# Side-chain swaps in a minibinder against a DUF4296 protein

The target is a DUF4296 domain-containing protein from Flavobacteriaceae. Its binding site is mostly helical and mixes nonpolar side chains with polar and charged ones.

Target sequence: MKKYLLVIVLLILVFSCDKKNKPPKPNNLISKEQMEDILYDLYVINAAKGVNRKLLEDNGVVPESYILNKHLIDSVQFAESNAYYAFDPDLYKEMVEKVKVRLENKKTSIEALEEKESKKAQKRRDSITKLNEKRRDSIKKALKAQVSN

The starting design, an 83-residue minibinder with four helices: DPFEEAQAATQRYLAAGDLDGLQEYNSSQAFYEFAYVVLGDDDDPDETPEQRRRRFRRGAARLARELLASDPRSPAGRRARRR

All structures and outcomes here are computed predictions, untested by experiment. Each mutant makes one swap in the binder and is compared with the current lead, the best design up to that point.

## S74T

Binder Ser74, in the loop before helix 4, only grazes target Asn59. Swapping it for threonine gives a predicted gain, and this mutant becomes the current lead. Thr74 rests against that asparagine, probably helped by its extra methyl group. Contacts also shift along binder helices 1 and 2, so the benefit may not be purely local.

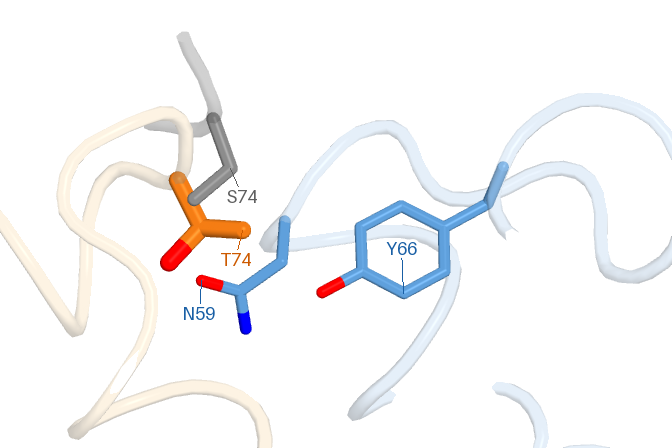
S74T beside target Asn59 and Tyr66, with the old side chain gray, the new one orange and target residues blue. Throughout, dashed lines are the polar contacts of just the one model drawn; the text goes by what most predictions agree on, which may be fewer bonds.

## F3Y

Binder Phe3, in helix 1, lies against target Val96. With tyrosine here, predicted affinity increases greatly, and the swap is carried forward. Tyr3 touches target Pro89, Tyr92, Lys93 and Val96, while binder Gln7 gains a hydrogen bond to the backbone of target Phe87. The added hydroxyl has no evident hydrogen-bond partner, so better seating of the helix is the likelier explanation.

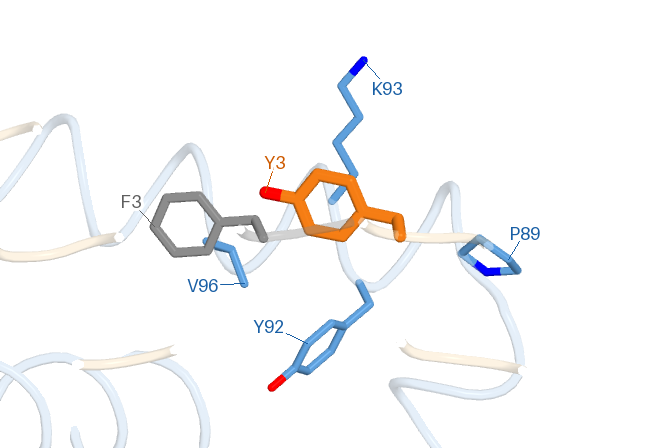
F3Y with target Pro89, Tyr92, Lys93 and Val96, the old binder overlaid on the new pose.

## Y36D

Binder Tyr36, in helix 2, has no consistent target contact. Aspartate is predicted to stabilize the complex and joins the current lead. Asp36 forms a salt bridge with target Lys100, apparently turning an idle position into a useful charge pair.

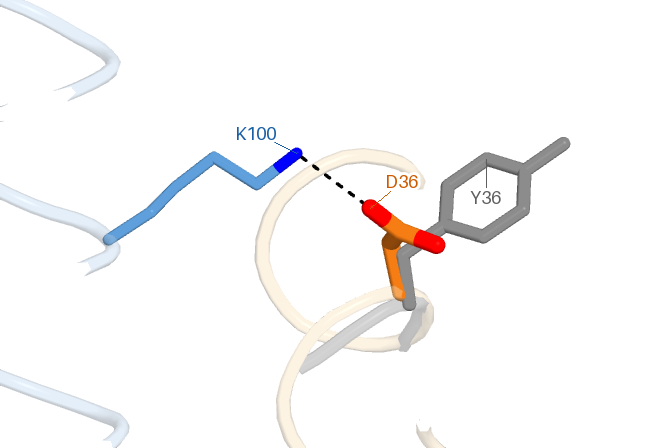
Y36D beside target Lys100.

## E33M

Binder Glu33, in helix 2, touches target Tyr43 and Val96 and forms a salt bridge with target Lys100. Methionine brings a predicted loss. It contacts target Tyr43, Lys100 and Leu103 but cannot pair with the lysine's charge, which probably matters. Binder Tyr3 also loses much of its packing.

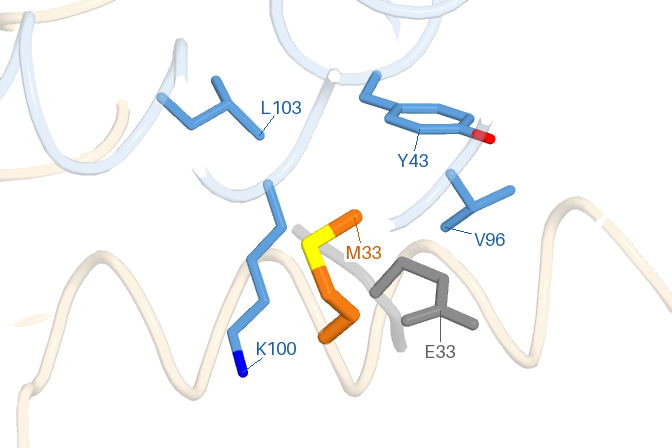
E33M among target Tyr43, Val96, Lys100 and Leu103.

## L67R

Binder Leu67, in helix 3, nestles against target Asp41, Val44 and Ile45. Arginine is predicted to destabilize the complex severely. No reliable bound arrangement emerges. Despite the nearby aspartate, this patch may need leucine's compact, branched, nonpolar shape.

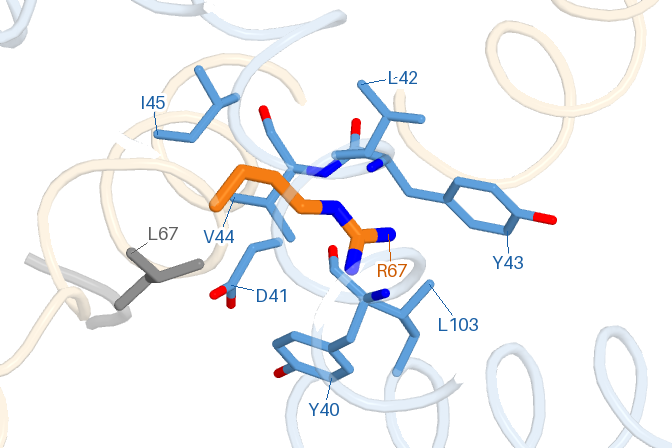
L67R overlaid on the earlier pose, near target Asp41, Val44 and Ile45.

## E33F

Phenylalanine now replaces binder Glu33, the charge partner of target Lys100. The result is a large predicted loss. The ring keeps the glutamate's neighbors, target Tyr43, Val96 and Lys100, but the salt bridge disappears and binder helix 1 again sheds contacts. Both swaps here suggest that nonpolar bulk cannot substitute for the charge.

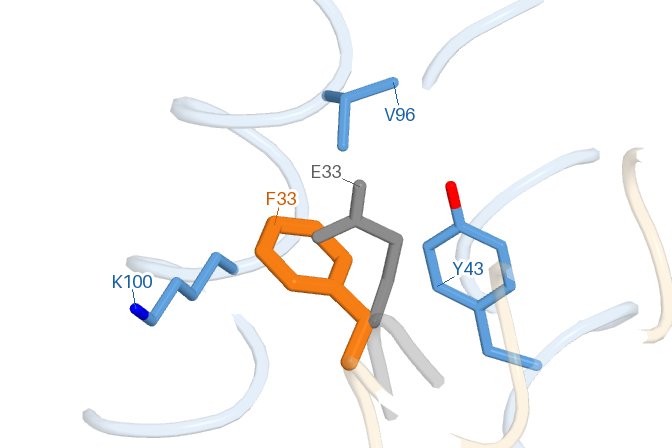
E33F with target Tyr43, Val96 and Lys100.

## Y3Q

Binder Tyr3 spans target Pro89, Tyr92, Lys93 and Val96. When it becomes glutamine, predicted affinity decreases sharply. Gln3 hydrogen-bonds to target Asp90, but the ring's packing is gone and binder Gln7 lets go of target Phe87. The new polar contact seems poor compensation for a broad aromatic surface.

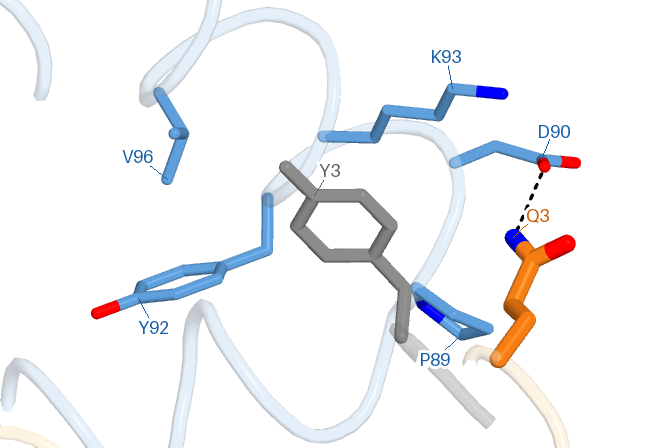
Y3Q with target Pro89, Asp90, Tyr92, Lys93 and Val96.

## Q11I

Binder Gln11, in helix 1, meets target Asn21 and Phe87. Isoleucine produces a predicted loss. It keeps only the contact with target Phe87, which binder Thr10 no longer touches. Its shorter, branched side chain may fit this spot less well.

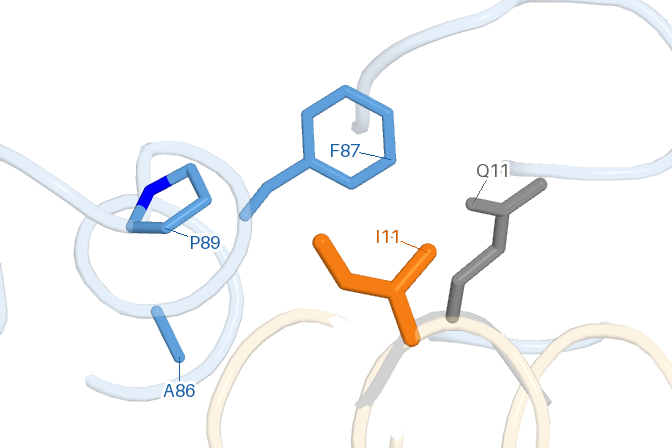
Q11I near target Ala86, Phe87 and Pro89, the old binder overlaid on the new pose.

## R65L

Binder Arg65, in helix 3, leans on target Leu55. Leucine leaves predicted affinity essentially unchanged, so the current lead keeps arginine. Leu65 makes the same contact, suggesting that it depends on side-chain carbons more than on charge.

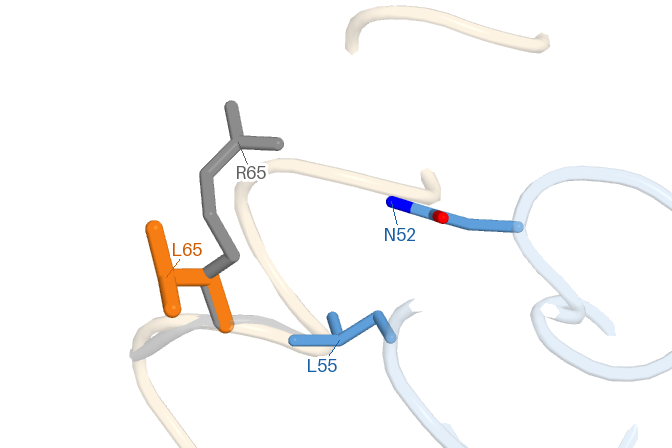
R65L beside target Asn52 and Leu55.

## L14I

Binder Leu14, in helix 1, lightly brushes target Ala83 and Phe87. Its isomer isoleucine causes a large predicted loss. Ile14 contacts target Ala79 instead, and binder Thr10 loses target Phe87. Branching nearer the backbone may shift the helix, though these contacts hardly explain so large an effect.

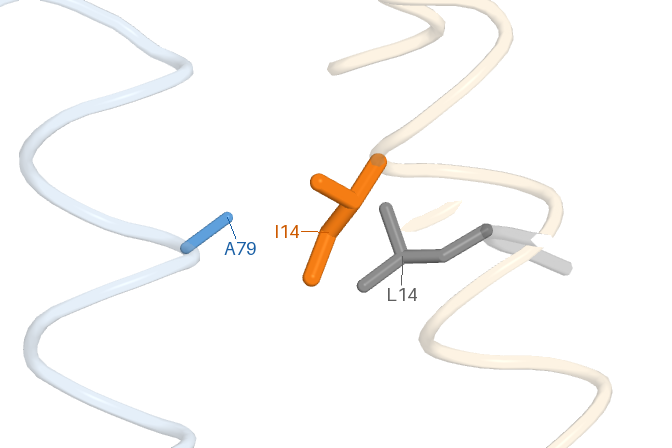
L14I near target Ala79, the old binder overlaid on the new pose.

## R57V

Binder Arg57, in helix 3, lies against target Val51. With valine, predicted affinity decreases steeply. The binder adopts a different pose, with its Val57 against target Phe87. Valine's short reach and weaker helix preference might disfavor the original arrangement.

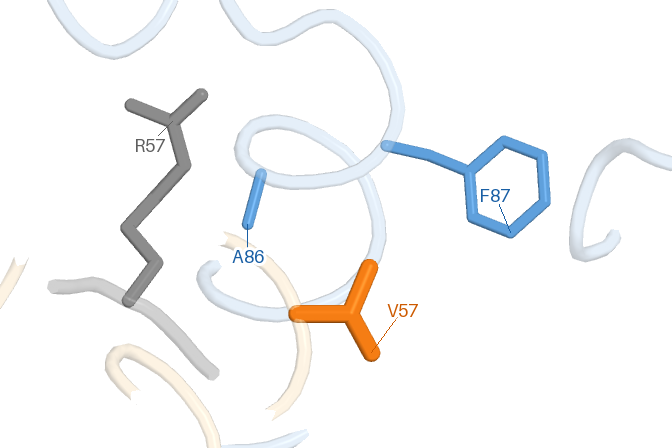
R57V near target Ala86 and Phe87, the old binder overlaid on the new pose.

## S27A

Binder Ser27, in helix 2, hydrogen-bonds through its backbone to target Asn46. Alanine is predicted to destabilize the complex greatly. The pose changes, leaving binder Ala27 just within reach of target Leu103. Alanine could make the same backbone bond, so the contacts leave this result unexplained.

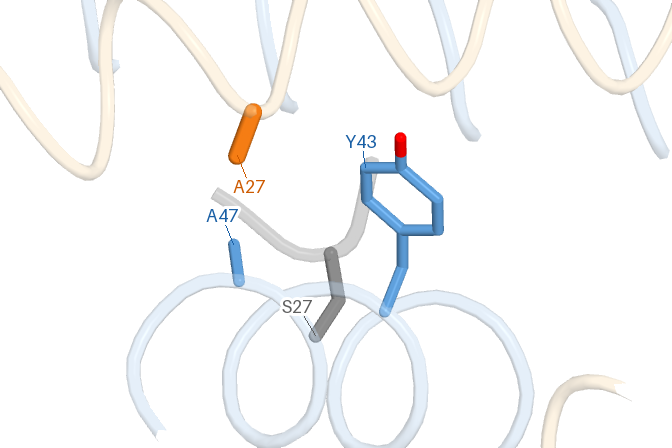
S27A near target Tyr43 and Ala47, the old binder overlaid on the new pose.

## A30V

Binder Ala30, in helix 2, sits against target Tyr43. A large predicted loss follows its swap to valine. Val30 reaches target Leu42 as well, but binder Glu4, Thr10 and Asp36 all lose packing. The added bulk probably wedges apart closely fitted surfaces.

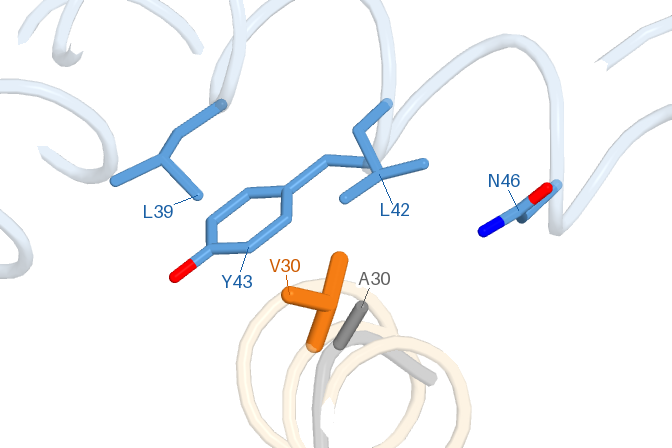
A30V among target Leu39, Leu42, Tyr43 and Asn46.

## A61S

Binder Ala61, in helix 3, skims target Val51, Asn52 and Leu55. Serine is predicted to be roughly neutral and is not kept. It adds a hydrogen bond to target Asn52, which may only repay the cost of taking those polar groups out of water.

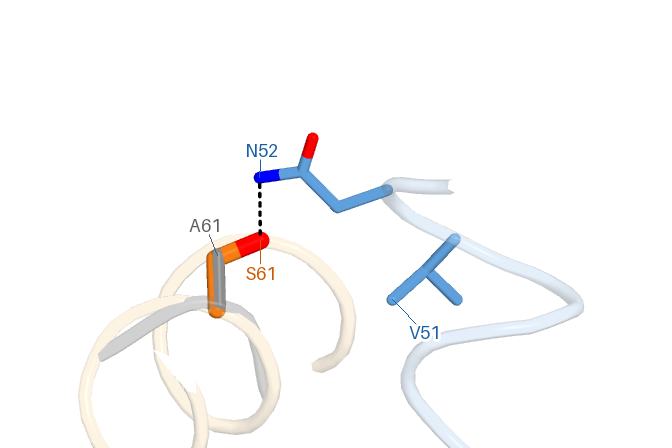
A61S beside target Val51 and Asn52.

## L67M

Methionine replaces binder Leu67, which fits against target Asp41, Val44 and Ile45. Predicted affinity decreases sharply. The binder docks differently, bringing its Met67 to target Glu64, Leu68 and Phe78. Taken with L67R, this suggests that leucine's shape matters, since even a nonpolar replacement does not preserve the pose.

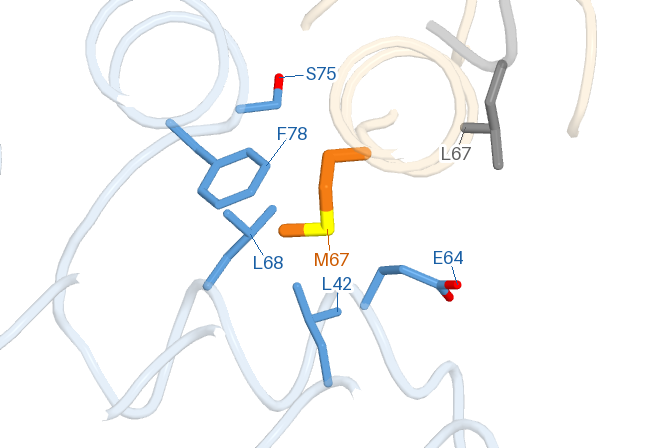
L67M near target Glu64, Leu68 and Phe78, the old binder overlaid on the new pose.

## R62M

Binder Arg62, in helix 3, touches target Ile110 and forms a salt bridge with target Glu114. Predicted affinity holds about steady with methionine, and the current lead stands. Met62 lies along target Lys107, Ile110 and Glu111, so new packing may offset the missing charge pair.

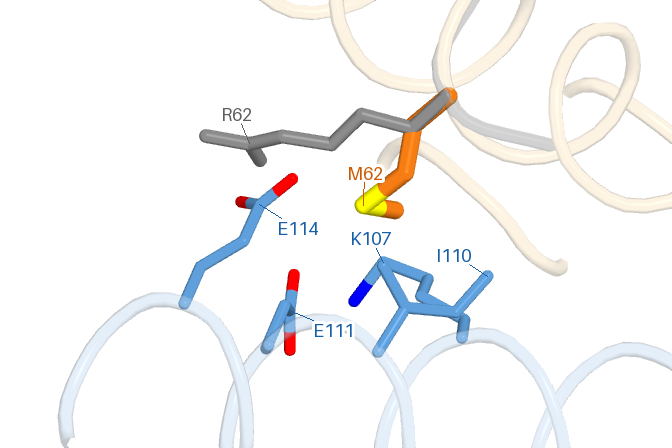
R62M with target Lys107, Ile110, Glu111 and Glu114.

## L63T

Binder Leu63, in helix 3, presses against target Val44 and Lys106. Threonine gives a large predicted loss. The binder can no longer be placed with confidence, perhaps because the smaller, more polar side chain leaves a nonpolar surface poorly covered.

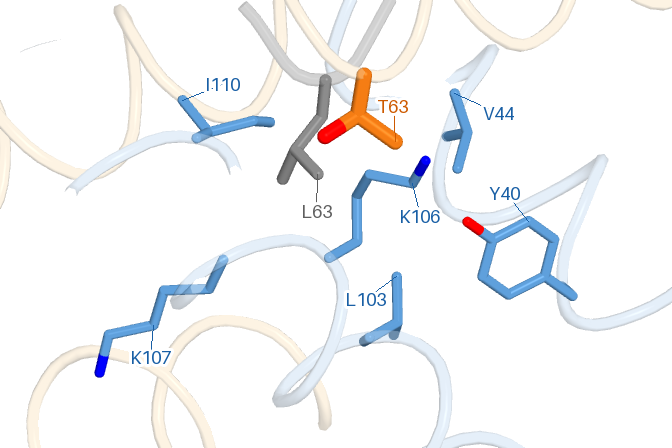
L63T among target Tyr40, Val44, Leu103, Lys106, Lys107 and Ile110.

## The final design

The best design in the series is F3Y/Y36D/S74T, with a large predicted gain over the start and a confidently modelled interface.

Final sequence: DPYEEAQAATQRYLAAGDLDGLQEYNSSQAFYEFADVVLGDDDDPDETPEQRRRRFRRGAARLARELLASDPRTPAGRRARRR

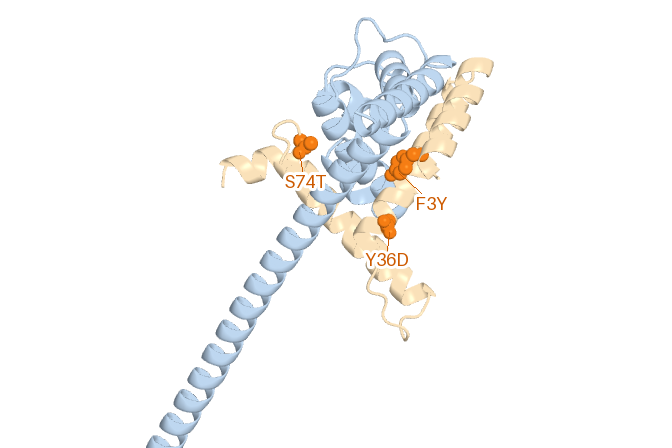
The final complex, with the target pale blue, the binder pale orange and the F3Y/Y36D/S74T side chains as orange spheres.

## What this target wants from a binder

On binder helix 1, the predictions favor tyrosine at position 3, spread over target Pro89, Tyr92, Lys93 and Val96, with glutamine at 11 and leucine at 14. On helix 2, they favor acidic side chains at 33 and 36 facing target Lys100, a small alanine at 30 against target Tyr43, and serine at 27 for unclear reasons.

On helix 3, leucines at 63 and 67 appear to anchor the binder around target Val44, and arginine is preferred to valine at 57. In the following loop, threonine at 74 suits target Asn59. Binder positions 61, 62 and 65 each tolerate the swap tried.

The predictions argue against removing the ring at binder position 3, neutralizing 33, enlarging 30 or replacing the anchoring leucines. They also disfavor side chains that branch next to the backbone within these helices: every valine, isoleucine or threonine introduced there lowers predicted affinity.